Side-chain replacements in a nanobody modeled against an Aspergillus ABM domain protein

The target is an ABM domain-containing protein from Aspergillus, and the sequence used may represent just one of its domains. The site combines a helical region, bearing hydrophobic and acidic side chains, with the loop that follows it.

Target sequence: MTLVLAVWEKDGHLMKSQPGFLHAQLHKGIDNSNLILNIATWESVEALRNAYQQEIFQKTLEEYPKGTIIYQHIVQKVAVLRFH

Starting nanobody (VHH, 119 residues): EVQLVESGGGLVQPGGSLRLSCAASGRTGIIYAMGWFRQAPGQEREFVALIEWGGGTTDYSDSAKGRFTISRDNAKNTVYLQMNSLKPEDTGVYFCAAKLRIFSNKYYWGQGTQVTVSS

Co-folded model of the target and the binder:
Amino acid sequence: MTLVLAVWEKDGHLMKSQPGFLHAQLHKGIDNSNLILNIATWESVEALRNAYQQEIFQKTLEEYPKGTIIYQHIVQKVAVLRFH
Amino acid sequence: EVQLVESGGGLVQPGGSLRLSCAASGRTGIIYAMGWFRQAPGQEREFVALIEWGGGTTDYSDSAKGRFTISRDNAKNTVYLQMNSLKPEDTGVYFCAAKLRIFSNKYYWGQGTQVTVSS
């Protein structure tokens, strides 16, 4: 956990320097979950593409601990439904 | 480090079939997508097929559509290319490729496996 957070902070500093980056929020699972969820917001898919084509982002990804499993998805916000 | 080992190449007659396999080892948990490129003598490597590891979305070159099928076995960290209706122009070295980051231009490469389509 601590090593993953350190690598994520390094990745976050690189993201903050990129044109079109808006913000990111890291979430940690509870109840003995080992899940980490990062939700990053960019101005556009093109801004994200331009940033992630840089080799440094691939090299930073390799710094996570061995055995780390990473899923990468591009999503967009949808209309919020209220549930009671 | 990611290591990729291909197998399944060989000599086949036109109209025949081959199934290529590529086993990944090492840092496989960070793979975003795996796929296949090929290279004929005197030509540049060309894209054949790619499959995303998380969602299973596939992409094919125009020459592969309808004849080749990419699939995966995540438990074995292995990707397959089923090649049907083979033609002499499919002859070449087929390289397994992996990329770790969405949108990356950087691939990890296997050593390649020879596919020869000839009478």

Numbering is sequential along each chain and follows no antibody scheme. Nothing is measured in the laboratory: all structures and effects are computed.

At the outset, binder CDR1 lies along target residues Leu61 to Gln72, while CDR3 meets the helical region from Val45 to Glu62 and reaches Asp11, Gln72 and Ile74. Each candidate is made from, and compared with, the best design so far, called the parent sequence.

1. The predicted effect of Trp53Leu on target engagement is an improvement over the starting design. Neither the old nor the new side chain at this CDR2 position touches the target consistently, so the contacts do not explain the gain. The replacement is carried forward.

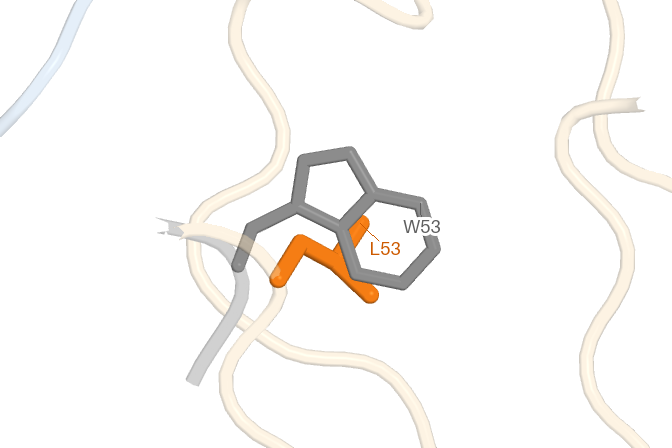
Trp53Leu, with no target residue near enough to draw; close-ups show the old side chain in gray, the new one in orange and target residues in blue. In every panel, a dashed line is a polar contact in that particular model; the text follows the consensus of the predictions, so the two can differ.

2. Consider Tyr108Arg, which is predicted to improve binding. In CDR3, tyrosine donates a hydrogen bond to target Glu62, whereas arginine forms salt bridges with both Glu55 and Glu62. A long, positively charged side chain plausibly suits this acidic face of the helix. Binder residues 102 to 104 also gain contacts, and Arg108 joins the parent sequence.

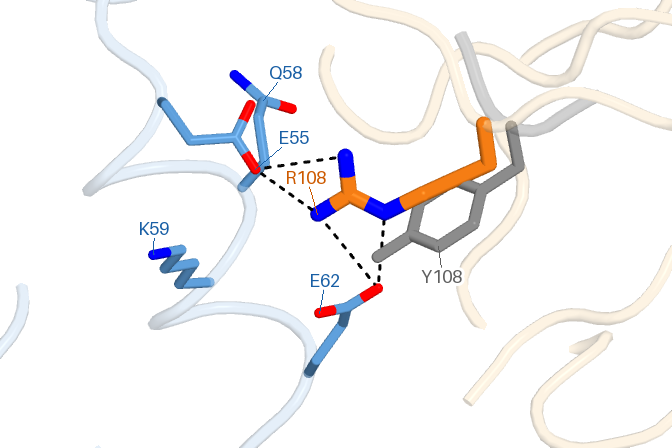
Tyr108Arg with target Glu55, Gln58, Lys59 and Glu62.

3. When Arg101Asn is modeled, the complex is greatly destabilized. This CDR3 arginine forms a salt bridge with target Asp11, hydrogen-bonds to Tyr52 and the Phe57 backbone, and rests against Tyr52, Phe57, Gln58 and Leu61. The candidate cannot be placed reliably on the target. Asparagine, short and neutral, probably supplies neither the packing nor the charge pairing. The parent sequence stands.

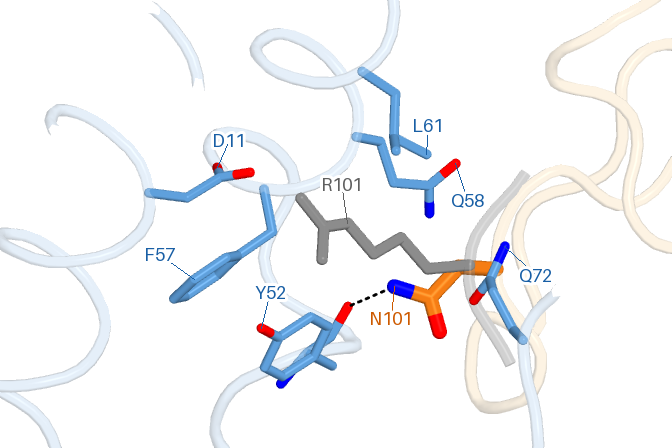
Arg101Asn with target Asp11, Tyr52, Phe57 and Leu61.

4. Following Gly29Val/Arg101Trp/Phe103Asp, the binder is expected to bind far more weakly. In the parent sequence, Gly29 of CDR1 makes a main-chain hydrogen bond with target Ile70, Arg101 reaches Asp11, and Phe103 of CDR3 sits against Val45, Leu48, Arg49 and Ile74. No dependable binding mode emerges. With three contact points altered together, the loss cannot be assigned to one, and all are discarded.

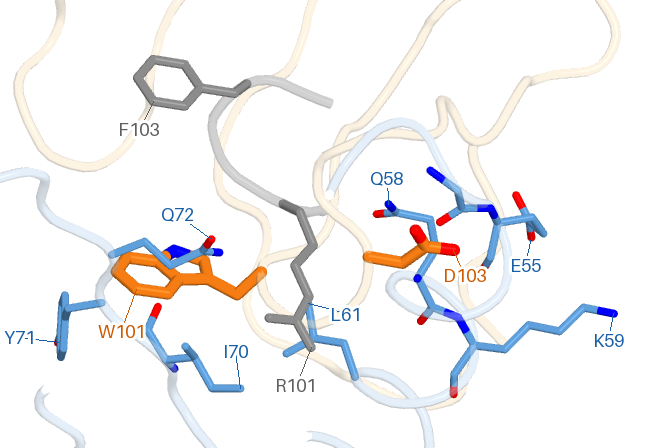
Arg101Trp and Phe103Asp, overlaid on the earlier design's pose, with target Glu55, Gln58, Leu61 and Gln72.

5. With Arg101Phe, predicted engagement falls far below that of the parent sequence. The ring still packs against target Tyr52, Gln58 and Leu61, but arginine's salt bridge and hydrogen bonds disappear. Binder Ile102 also loses contact with target Tyr52 and Gln72. In this setting, aromatic packing apparently does not make up for those losses, and Arg101 stays.

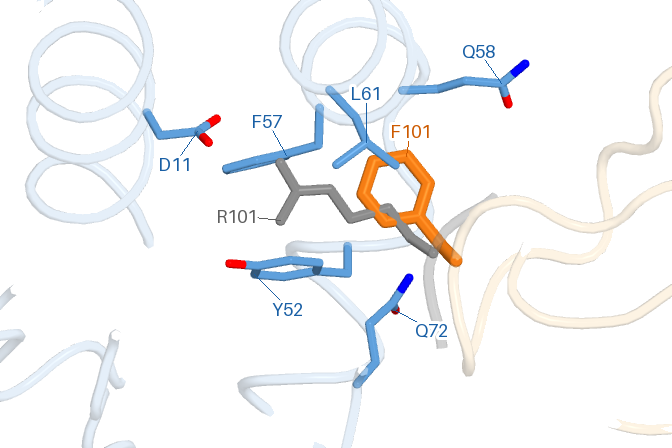
Arg101Phe with target Asp11, Tyr52, Gln58 and Leu61.

6. Consider Arg27Tyr, which is expected to worsen binding severely. This CDR1 arginine hydrogen-bonds to the backbone of target Tyr64 and lies against Lys66. With tyrosine, the binder's position becomes uncertain. A flexible guanidinium-bearing chain may reach the loop's carbonyl groups in a way that a rigid ring cannot. Arg27 is retained.

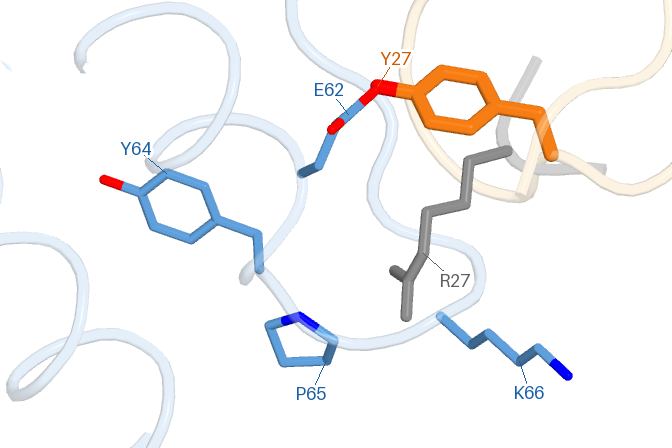
Arg27Tyr, overlaid on the earlier design's pose, with target Glu62, Tyr64, Pro65 and Lys66.

7. Modeling Gly29Ile gives a much less stable complex. The glycine's main-chain bond to target Ile70 calls for a close approach, and the candidate has no well-defined docking arrangement. A branched side chain may crowd that approach or restrict the CDR1 backbone, which would also fit the valine in candidate 4. Glycine is kept.

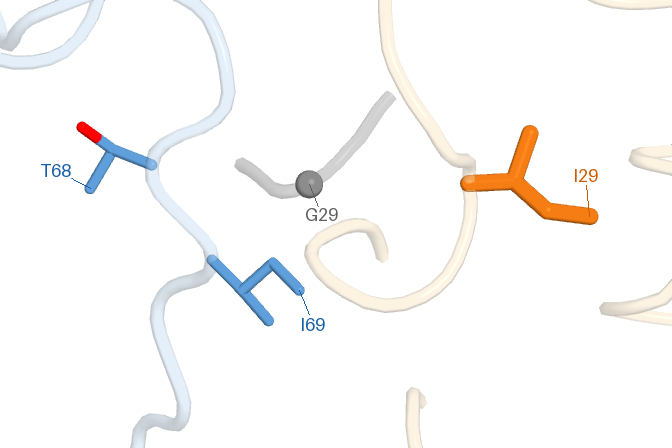
Gly29Ile, overlaid on the earlier design's pose, with target Thr68 and Ile69.

8. Following Ile30Leu, the binder is predicted to bind more strongly. In CDR1, isoleucine touches target Leu61, Glu62 and Ile70, and leucine keeps only the last two. In CDR3, Leu100 and Ser104 gain contacts with target Gln58, while Arg101 loses its hydrogen bond to Tyr52 and its packing against Phe57. These mixed shifts offer no clear explanation. Leu30 enters the parent sequence.

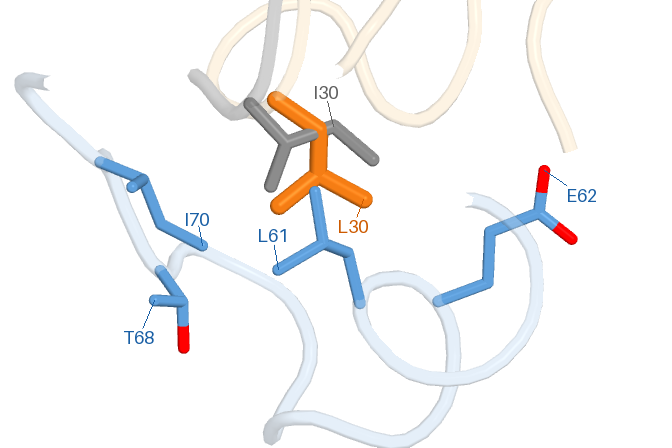
Ile30Leu with target Leu61, Glu62, Thr68 and Ile70.

9. The computed effect of Arg101Phe, now alongside Leu30, is a large reduction in engagement. The arginine being replaced pairs with target Asp11 and hydrogen-bonds to Phe57 and Gln58, and this time the candidate has no trustworthy placement. Leu30 evidently does not compensate for its removal, and the parent sequence is unchanged.

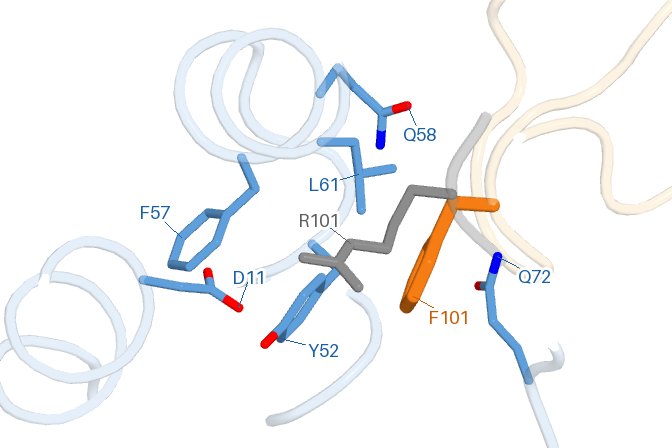
Arg101Phe in the Leu30 background, with target Asp11, Tyr52, Phe57 and Gln58.

10. Consider Thr57Arg/Leu100Tyr/Arg101Phe, which is predicted to weaken binding greatly. Binder position 57, in CDR2, makes no lasting contact with either side chain. In CDR3, Tyr100 adds packing against target Leu61 and a hydrogen bond to Glu62, but drops leucine's main-chain bond to Gln58. Phe101 meets Tyr52, Phe57, Gln58 and Leu61 without the Asp11 salt bridge, and binder Ile102 and Ser104 lose packing. The individual contributions are unresolved, and the set is not adopted.

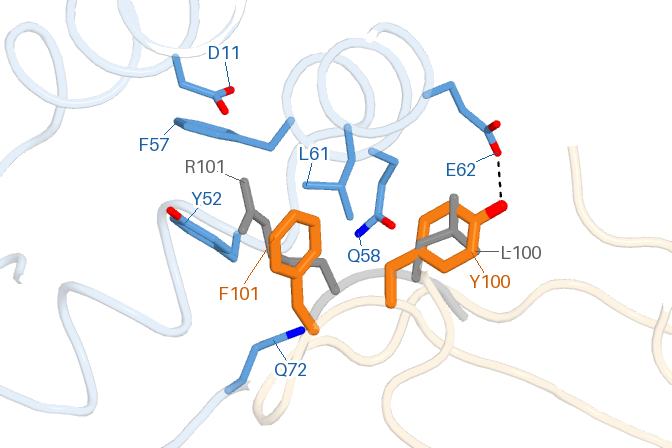
Leu100Tyr and Arg101Phe with target Asp11, Tyr52, Phe57, Leu61 and Glu62.

11. When Leu100Tyr is modeled alone, the complex is strongly destabilized. Tyrosine again adds contacts with target Leu61 and Glu62. However, binder positions 100 and 101 both lose main-chain bonds to target Gln58, and Ile102 and Ser104 lose packing. The larger ring may unsettle CDR3 in this context, despite its own added contacts. Leu100 remains.

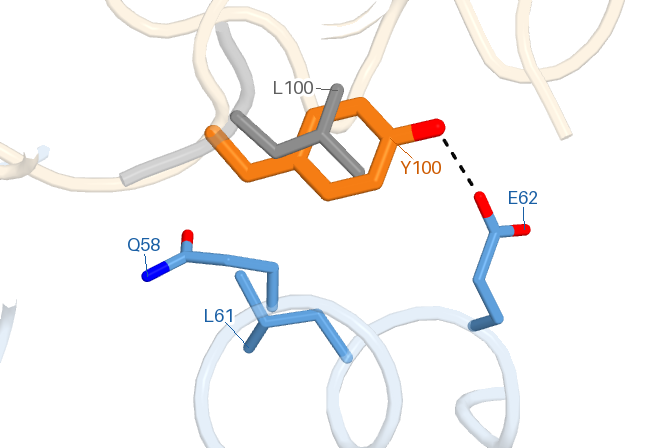
Leu100Tyr with target Gln58, Leu61 and Glu62.

12. After Arg27Pro/Leu30Arg/Phe103Ser, predicted binding is much weaker. The replacements remove an arginine bonded to the backbone of target Glu62, Tyr64 and Pro65, a leucine resting on Glu62 and Ile70, and the ring beside Val45 and Leu48. No credible arrangement of the complex is found. Any of the three could be responsible, and none is kept.

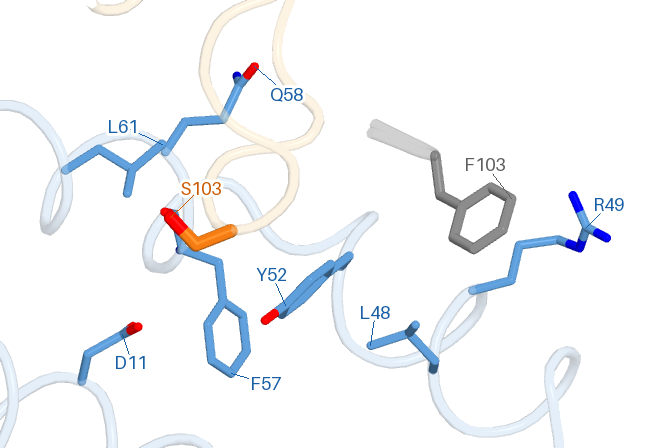
Phe103Ser, overlaid on the earlier design's pose, with target Leu48, Arg49, Tyr52 and Phe57.

13. Phe103Asp sharply reduces predicted engagement relative to the parent sequence. Phenylalanine covers a largely hydrophobic patch formed by target Val45, Leu48, Arg49 and Ile74, and with aspartate the binder cannot be docked with confidence. A small carboxylate is probably costly to bury there, even near Arg49. This replacement alone could account for the result of candidate 4. Phe103 stays.

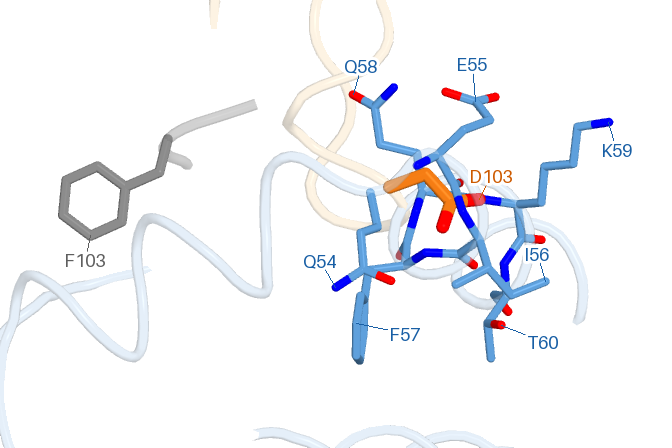
Phe103Asp, overlaid on the earlier design's pose, with target Glu55, Phe57, Gln58 and Lys59.

14. Consider Arg101Tyr, which is computed to impair binding severely. Arginine's salt bridge to target Asp11 is forfeited, and the binding mode is left undetermined. Tyrosine's hydroxyl can donate a hydrogen bond, but it seems no substitute for the charge in this parent sequence, which is retained.

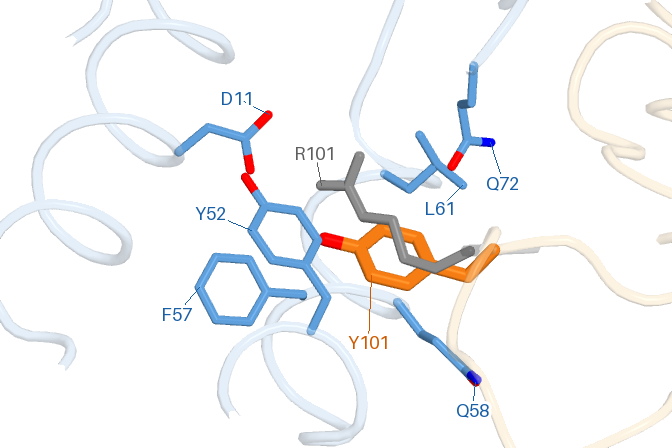
Arg101Tyr with target Asp11, Tyr52, Phe57 and Leu61.

15. When Leu100Tyr/Arg101Phe/Lys106Phe is modeled, the complex is stabilized. Tyr100 adds contacts with target Leu61 and Glu62 while keeping the main-chain bonds to Gln58 and Gln72. Phe101 gives up Asp11 and nestles against Tyr52, Phe57, Gln58 and Leu61. Also in CDR3, Lys106 contacts target Gln53, Glu55 and Gln58, whereas Phe106 has no persistent partner.

The first two replacements are each unfavorable alone, so context matters. Phe106 may let the loop accommodate both rings, as the preserved bond from Tyr100 to target Gln58 suggests. It is never tested alone, however, and candidate 10 also differs by carrying Thr57Arg. All three replacements are carried forward together.

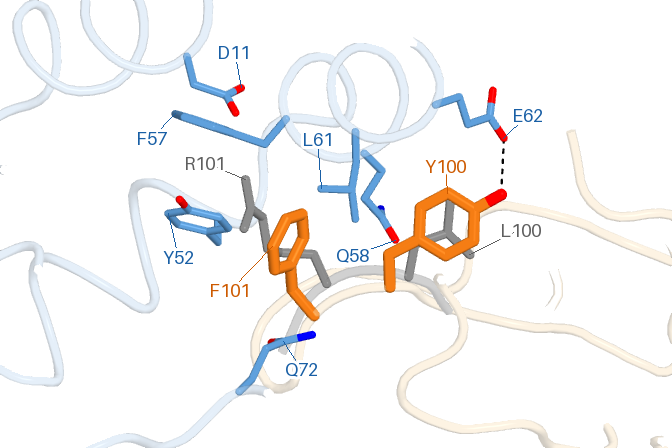
Leu100Tyr and Arg101Phe with target Tyr52, Phe57, Gln58, Leu61 and Glu62.

16. Following Lys99Thr/Tyr100Lys/Ser104Tyr, the binder is expected to bind far less tightly. In the parent CDR3, Lys99 only grazes target Gln58, Tyr100 engages Gln58, Leu61, Glu62 and Gln72, and Ser104 hydrogen-bonds to the Tyr52 backbone. The candidate has no reliable placement. Losing the ring at 100 or adding bulk at 104 could be the cause, but neither is isolated. The set is dropped.

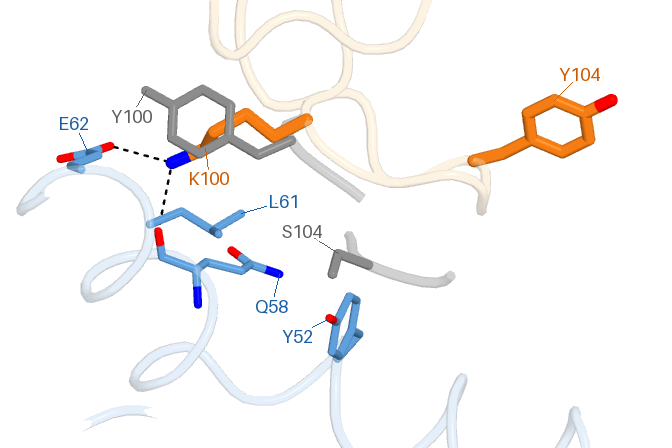
Tyr100Lys and Ser104Tyr with target Tyr52, Gln58, Leu61 and Glu62.

17. The predicted effect of Asn105Leu is a steep decline in engagement. This CDR3 asparagine bonds through its main chain to target Gln58, whereas leucine leans against Gln53. Binder Phe106 gains contacts with target Gln53 and Gln54, but Tyr100 loses its bond to Gln58 and Ser104 its bond to Tyr52. Asparagine may therefore help maintain the loop's shape, and it is kept.

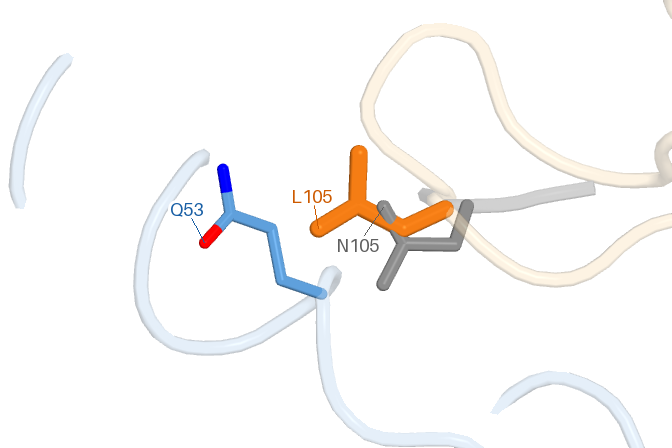
Asn105Leu with target Gln53.

18. Consider Leu30Ile, which is predicted to leave binding about the same. Both side chains touch target Leu61 and Glu62, and isoleucine also reaches Ile70, while binder Arg27 trades a bond to the Pro65 backbone for packing against Glu62. The preference for leucine in candidate 8 thus appears to depend on context. The parent sequence keeps Leu30.

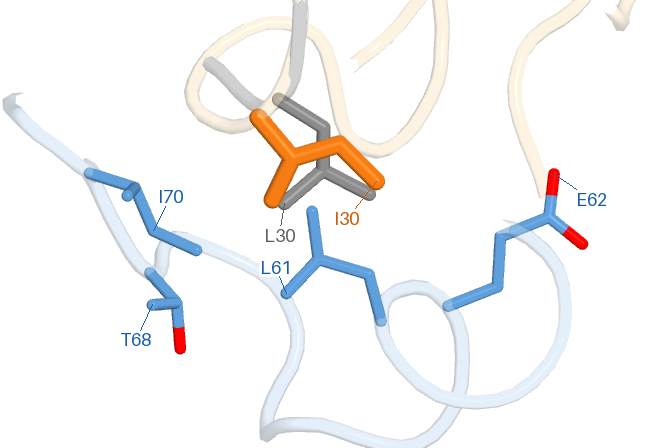
Leu30Ile with target Leu61, Glu62, Thr68 and Ile70.

The best design overall is candidate 15, which carries Ile30Leu/Trp53Leu/Leu100Tyr/Arg101Phe/Lys106Phe/Tyr108Arg. Its interface is modeled with confidence, and its predicted binding is far better than that of the starting nanobody.

Final sequence: EVQLVESGGGLVQPGGSLRLSCAASGRTGLIYAMGWFRQAPGQEREFVALIELGGGTTDYSDSAKGRFTISRDNAKNTVYLQMNSLKPEDTGVYFCAAKYFIFSNFYRWGQGTQVTVSS

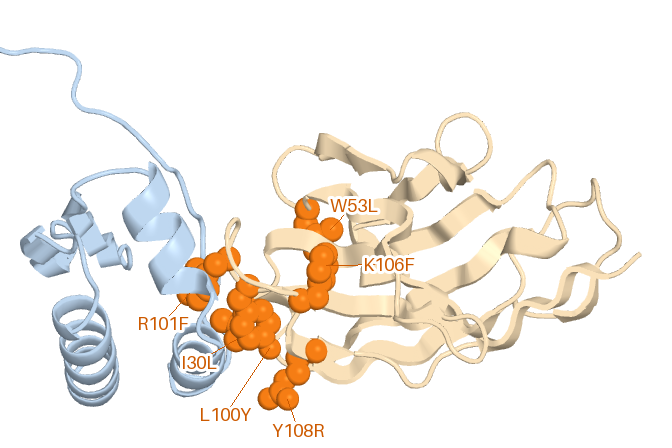
The whole final complex, with the target in pale blue, the binder in pale orange and side chains that differ from the start as orange spheres.

Against this target, the predictions favor a CDR3 that covers the hydrophobic surface of the helical region. Binder Phe103 lies on target Val45, Leu48, Arg49 and Ile74, with Ile102 also meeting Ile74. Position 101 needs a large side chain against target Tyr52 and Leu61: either arginine, which also reaches Asp11, or phenylalanine, favored only in the combination with Tyr100 and Phe106. Ser104 and Asn105 accompany these with hydrogen bonds to target Tyr52 and Gln58, and a positive charge at 108 suits Glu62.

In CDR1, the predictions favor arginine at 27 for the target loop's backbone, glycine at 29 for the close approach to Ile70, and leucine or isoleucine at 30. Leu53 in CDR2 is also favored, for reasons the contacts do not reveal. They disfavor an acid at 103, branching at 29, tyrosine at 27, leucine at 105, and any of the tested replacements at 100 or 101 made singly. Added contacts at one residue are a poor guide when its neighbors lose theirs.